# A nanobody against a Desulfomicrobiaceae flavodoxin family protein

The target, a flavodoxin family protein from Desulfomicrobiaceae: MELVLSLSPHKGGTTETLAAAVAGMRQARCLFLRDFHITPCRGCGACRQGVCPLAAGDDAEALFARVAAASRLIMVAPVYFYHVPALAKAWIDRAQTRYWSGPPAVASKPAAALLVAGRPRGEELFSGIVRTLRFFLPYLGFALGPVVGLRGVEGPGDLDACVWEAVRGGLAAWPHPEGG

The starting nanobody: QVQLVESGGGSVQAGGSLRLSCVASGDTLKFYAMGWFRQAPGKEREGVAALPTTSGTAYYADSVKGRFTVSLDNAKNTVYLQMNSLKPEDTALYYCAADEVIDLFRGFFADFEYWGQGTQVTVSA

The site centred on a target strand, Val147 to Arg151, flanked by helices and loops. The nanobody's CDR3 paired with this strand backbone to backbone, CDR2 met the helix bearing target Glu165 and Gly169, and CDR1 touched the loop before the strand.

Numbering is sequential along each chain and follows no antibody scheme. Every structure and binding effect here, however believable, was computed and not measured.

## Round 1: T54N

In CDR2, Thr54 hydrogen-bonded to the backbone of target Gly169. Asparagine gave a predicted loss. It bonded to target Gly170 instead, and binder Ile102 lost touch with target Val148, suggesting a less favorable seating in this background.

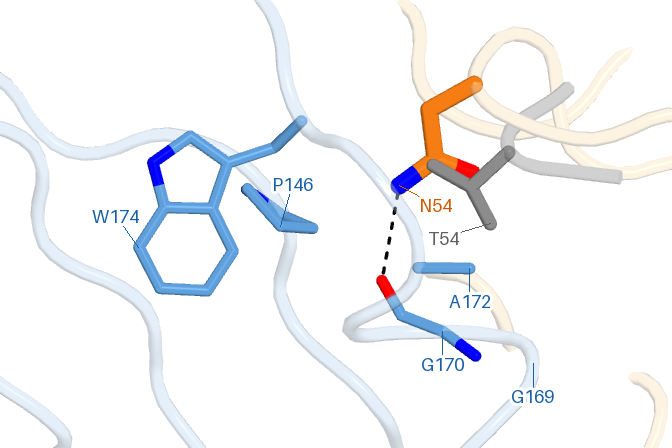
T54N near target Gly169 and Gly170, with the old side chain gray, the new one orange and the target blue. Here and below, any dashes link polar atoms that lie close in one sampled model; the text follows the consensus of the predictions, so the two can differ.

## Round 2: T57I

Binder Thr57 hydrogen-bonded to target Glu165. The isoleucine variant was inferior by the score. Ile57 only grazed that glutamate, and the missing hydroxyl probably cost more than a new bond from binder Thr54 to target Gly170 returned.

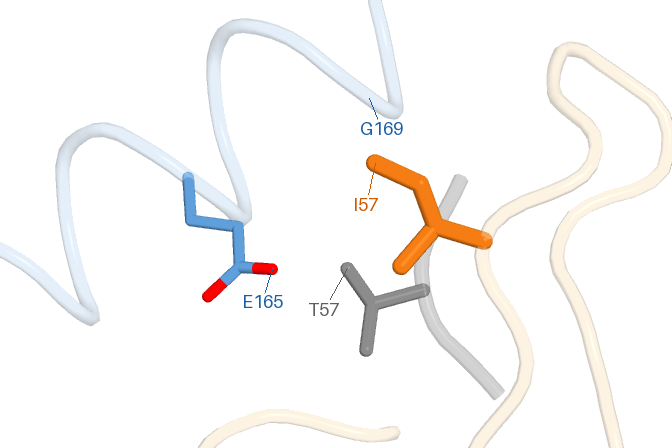
T57I beside target Glu165 and Gly169.

## Round 3: Y32H

Tyr32 of CDR1 rested against target Gly145 and Pro146. With histidine there, the nanobody was far less likely to bind, by the model. No reliable placement emerged, perhaps because the smaller, more polar ring covered this loop poorly.

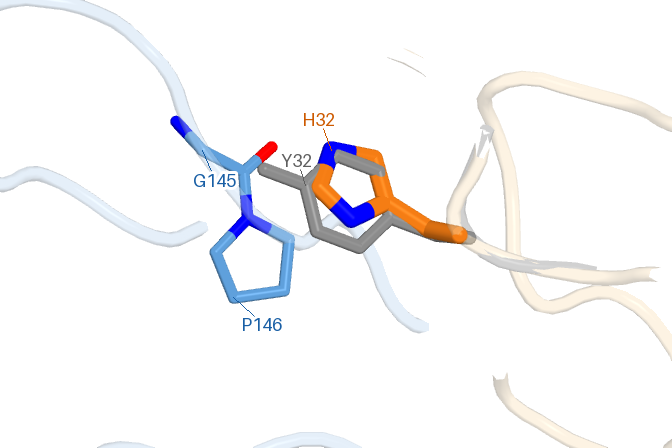
Y32H with target Gly145 and Pro146.

## Round 4: T54L/I102V/F105W/F108W

Binder Thr54 bonded to target Gly169, while in CDR3 Ile102 paired with target Val147 and Gly149, and Phe105 and Phe108 leaned on target Arg151. Changing all four brought a large predicted loss. The complex was too uncertain to show which change was responsible.

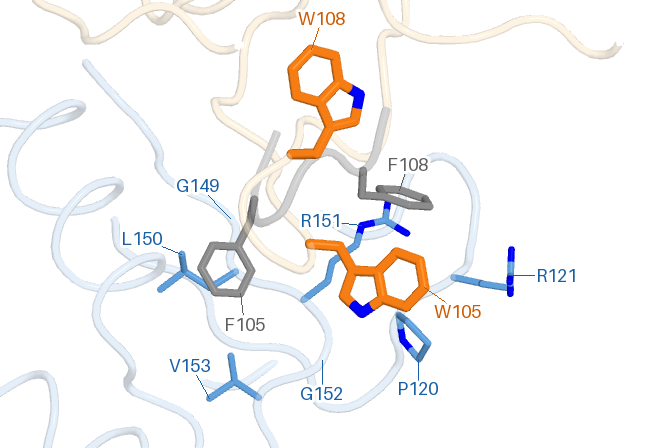
F105W and F108W around target Pro120, Leu150 and Arg151.

## Round 5: T54S/G56L/E100D/R106P

Binder Thr54 and Gly56 lay by target Gly169, and binder Glu100 and Arg106 formed salt bridges with target Arg134 and Asp160, respectively. This variant was far inferior by the score and had no dependable pose. Shortening the acid and removing the arginine may have undone those bridges.

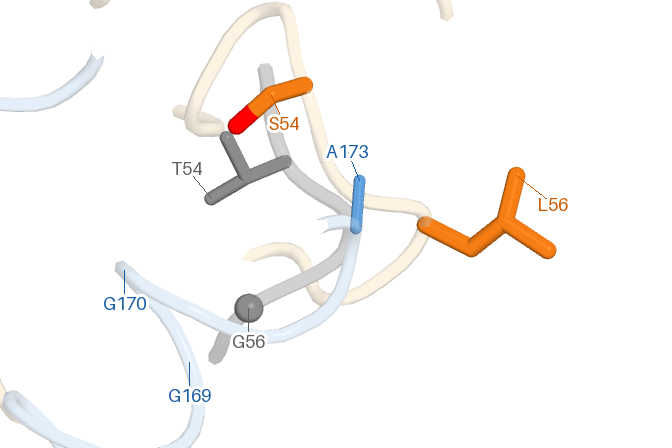
T54S and G56L near target Gly169, Gly170 and Ala173.

## Round 6: R106G

This change removed the binder side chain that paired with target Asp160. A predicted loss followed. Glycine made no lasting contact, and either the missing charge or a floppier CDR3 could explain the result.

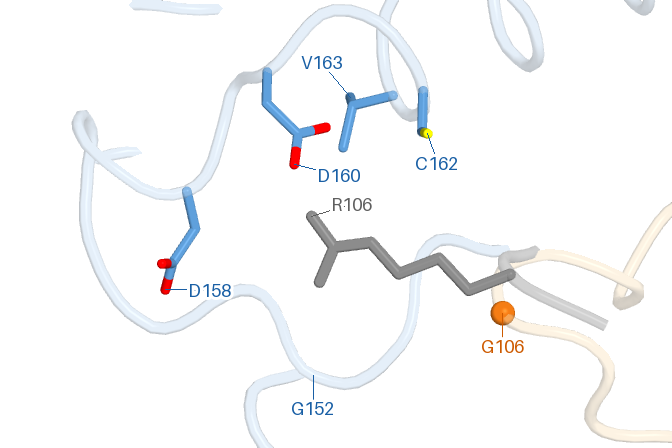
R106G with target Asp158, Asp160 and Cys162.

## Round 7: E100F/I102G/F105P/R106A

Within CDR3, Glu100 and Arg106 supplied salt bridges, Ile102 touched target Val148, and Phe105 covered target Leu150, Arg151, Cys162 and Val163. By the model, the variant was much less likely to bind. It could not be placed with confidence, plausibly because charge pairing and hydrophobic bulk went together.

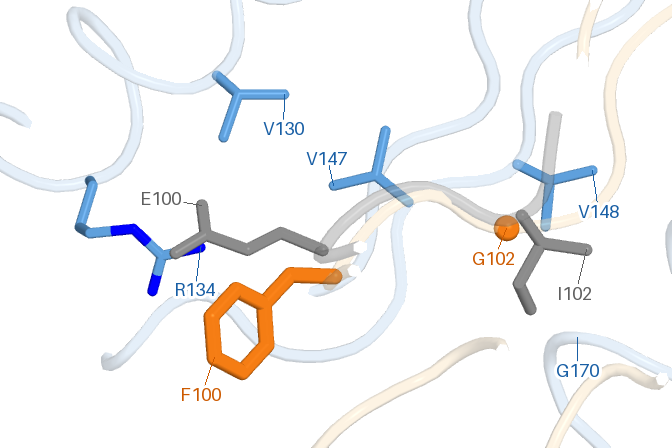
E100F and I102G, overlaid on the earlier design's pose, near target Arg134, Val147 and Val148.

## Round 8: T57N/I102F/D103Q/R106S

Binder Thr57, Ile102 and Arg106 engaged the target's Glu165, strand and Asp160, while binder Asp103 touched target Phe126 and paired with target Arg151. The predicted loss was large. Without a trustworthy structure, lost salt bridges and crowding at the strand remain guesses.

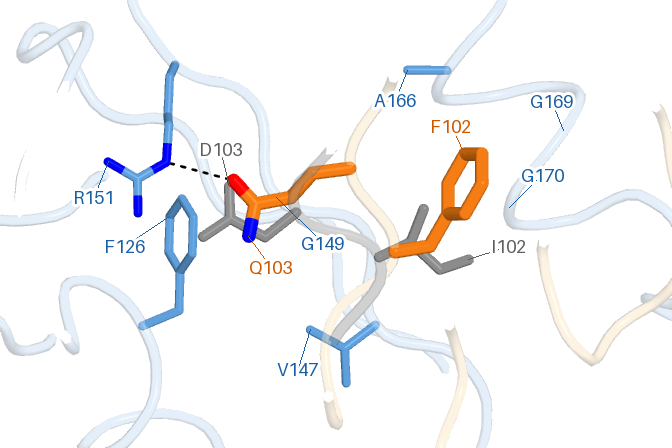
I102F and D103Q beside target Phe126, Val147 and Arg151.

## Round 9: D111K

Binder Asp111 sat against another acid, target Glu123. Reversing its charge left the score essentially unchanged. Lys111 made a backbone hydrogen bond with that glutamate, so the apparent repulsion had probably cost little. The starting sequence remained the working design.

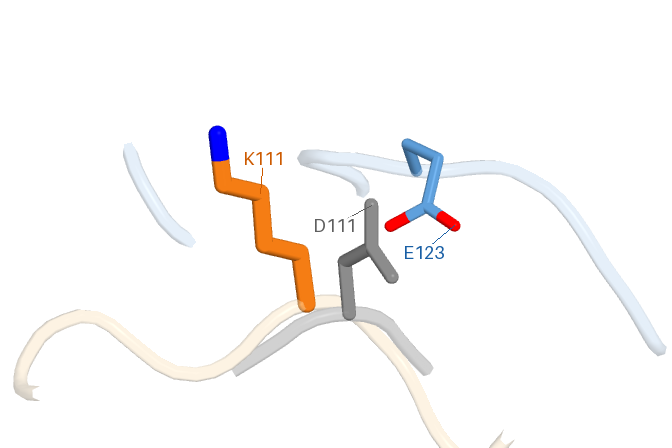
D111K next to target Glu123.

## Round 10: F105Y

Binder Phe105 lay over target Leu150, Arg151, Cys162 and Val163. Adding a hydroxyl produced a predicted gain, and this became the working design. The ring kept target Arg151 but traded its other partners for target Pro120 and Gly152, a loop setting that may better suit a partly polar aromatic.

Other binder contacts shifted too. Asp111 now bonded to the backbone of target Glu124, and Arg106 to that of target Gly152.

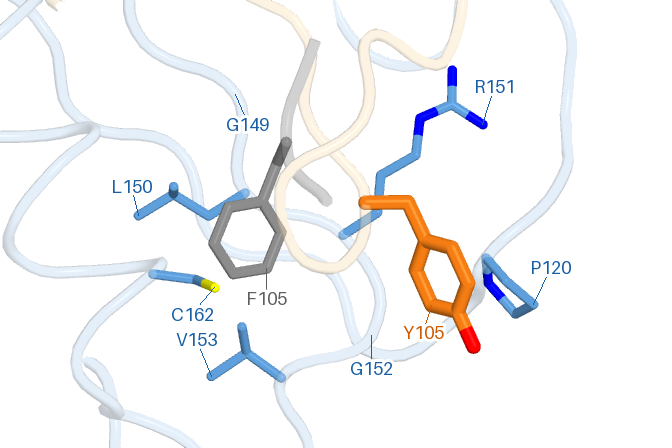
F105Y among target Pro120, Arg151, Gly152 and Cys162.

## Round 11: T57R/L104V/Y105P/R106K

Binder Leu104 made backbone bonds with target Gly149 and Arg151 and touched target Ala166. Binder Thr57 engaged target Glu165, and binder Tyr105 and Arg106 both met target Gly152. The combination proved far inferior by the score, with no settled pose. Proline is a reasonable suspect, since it removed the ring and constrained the backbone beside the paired segment.

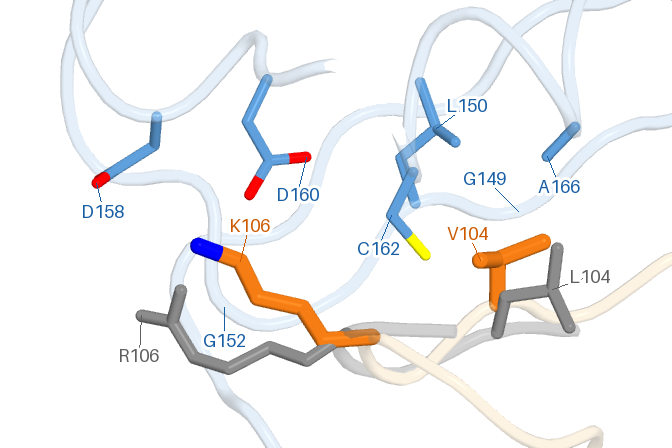
L104V and R106K near target Gly149, Gly152 and Ala166.

## Round 12: T57V/Y59N/I102T/L104F

In the binder, Thr57 bonded to target Glu165, Tyr59 had no consistent partner, and Ile102 and Leu104 paired with the strand. The result was a large predicted loss. The pairing survived, and Thr102 added a bond to the backbone of target Val147, but it no longer touched target Val148. Binder Val57 also let go of the glutamate. Backbone bonds alone were apparently not enough.

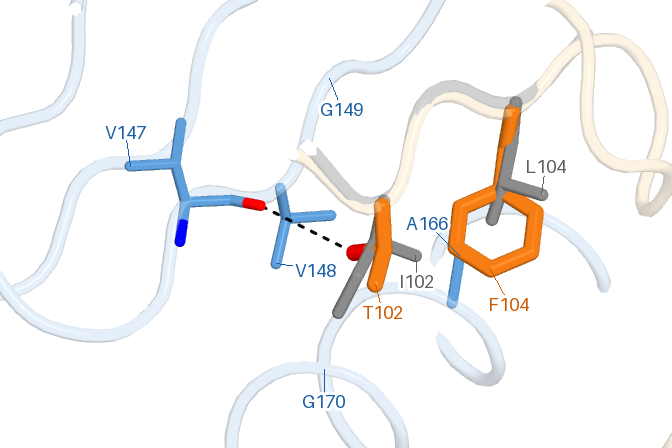
L104F and I102T along target Val147, Val148 and Gly149.

## Round 13: Y32S/Y59F/L104V/Y105W

Binder Tyr32, Leu104 and Tyr105 rested on target Pro146, Ala166 and Pro120, respectively, while binder Tyr59 stood free. This variant was less likely to bind, by the model. Ser32 traded its loop contacts for a bond to the backbone of target Val147, and Phe59 brushed target Glu165. Val104 added target Leu150, while Trp105 and Arg106 both lost target Gly152. The lost loop contacts may have outweighed the additions.

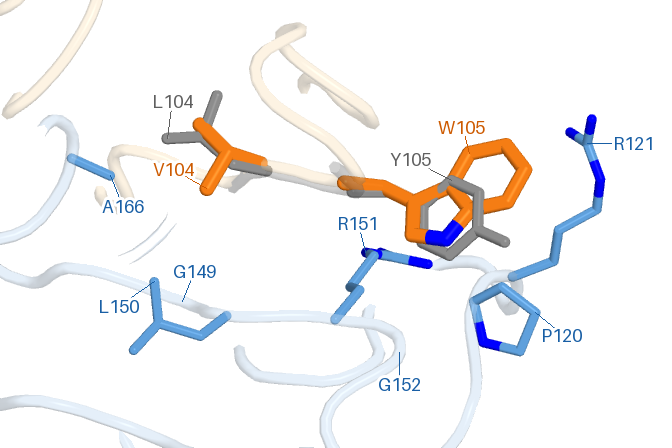
L104V and Y105W with target Pro120, Leu150 and Arg151.

## Round 14: G56A/I102V/D103L/Y105S

In the binder, Gly56 skimmed target Gly169, Ile102 touched target Val148, and Asp103 and Tyr105 both engaged target Arg151. The score put this variant far below the working design. Its placement was uncertain, though removing both an acid and a ring from around that arginine was probably costly.

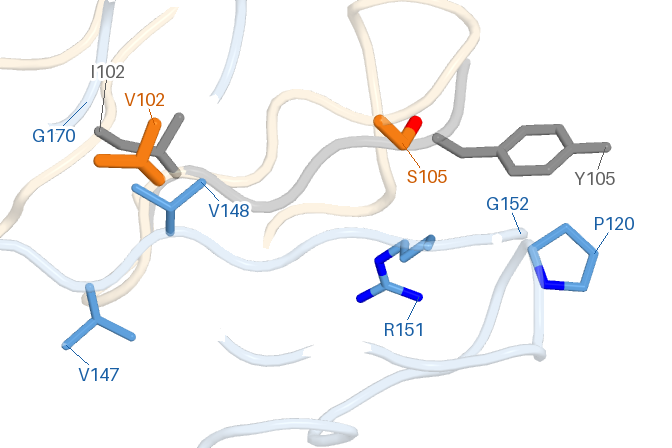
I102V and Y105S near target Pro120, Val148 and Arg151.

## Round 15: S55Y/T57E/I102F/G107Y

Binder Ser55 and Gly107 lightly touched target Ala172 and Cys162, while binder Thr57 and Ile102 held the target's Glu165 and strand. The model made binding much less likely and offered no convincing pose. Three added rings may have crowded the interface, and the new glutamate may have repelled the target's.

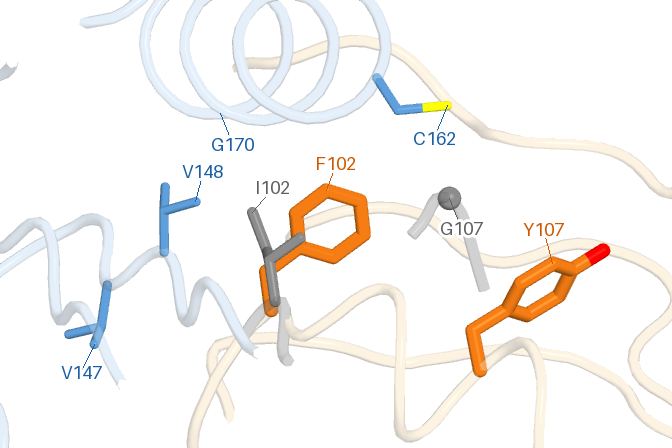
I102F and G107Y beside target Val148 and Cys162.

## Round 16: P52I/T54N/L104V/D111N

In CDR2, Pro52 had no stable contact, and Thr54 bonded to target Gly169 while touching target Pro146 and Gly170. In CDR3, Leu104 paired with the strand, and Asp111 engaged target Glu124 and Arg151. The variant was superior by the score, and all four changes were kept.

Ile52 settled against target Gly169, Asn54 bonded to the backbone of target Gly170, and the unchanged binder Ser55 took up a bond to the backbone of target Gly169. Val104 kept the pairing and added target Leu150, while Asn111 bonded to the backbone of target Glu123. T54N had lost on its own, so its CDR2 neighbors may have compensated here, but no single change can be credited.

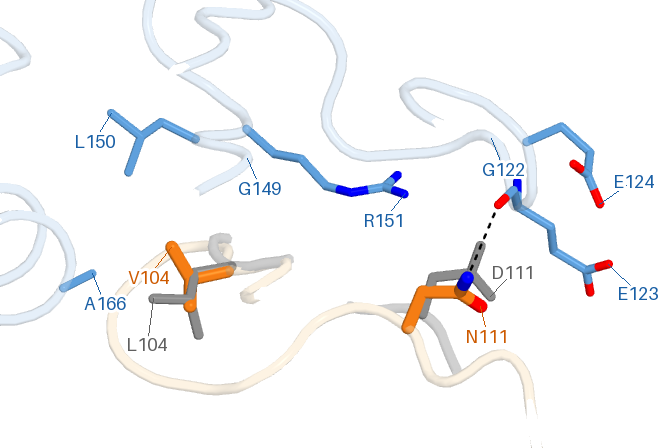
L104V and D111N with target Glu123, Leu150 and Ala166.

## The resulting design: P52I/T54N/L104V/F105Y/D111N

Round 16 gave the best design of the run, far superior to the start by the score and with a confidently predicted interface.

Its sequence: QVQLVESGGGSVQAGGSLRLSCVASGDTLKFYAMGWFRQAPGKEREGVAALITNSGTAYYADSVKGRFTVSLDNAKNTVYLQMNSLKPEDTALYYCAADEVIDVYRGFFANFEYWGQGTQVTVSA

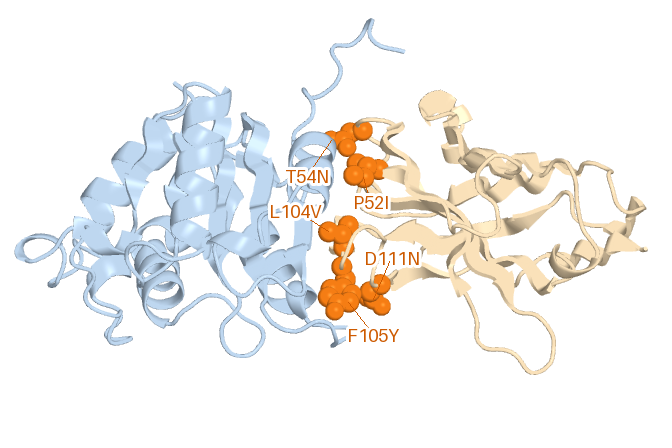
The whole final complex, with the target pale blue, the binder pale orange and the side chains that differ from the start as orange spheres.

## What this target wants from a binder

The predictions favor a CDR3 that pairs with the target strand through binder positions 102 and 104, with aliphatic side chains at both: isoleucine against target Val148, and valine or leucine against target Ala166. They favor tyrosine at binder position 105, against target Pro120, Arg151 and Gly152, the only change that gave a predicted gain alone. Binder Glu100 and Asp103, facing target Arg134 and Arg151, look worth keeping, although neither was tested singly.

Around this core, the model prefers binder Tyr32 over target Gly145 and Pro146, and binder Thr57 beside target Glu165. At target Gly169 and Gly170, the best design offered a hydrophobic residue at position 52 and small hydrogen-bonding ones at 54 and 55.

The single changes argue against binder histidine at 32, isoleucine at 57 and glycine at 106, and against T54N by itself. Proline at 105 or 106 and any replacement of Ile102 also look best avoided, since they always came with large predicted losses, though always alongside other changes.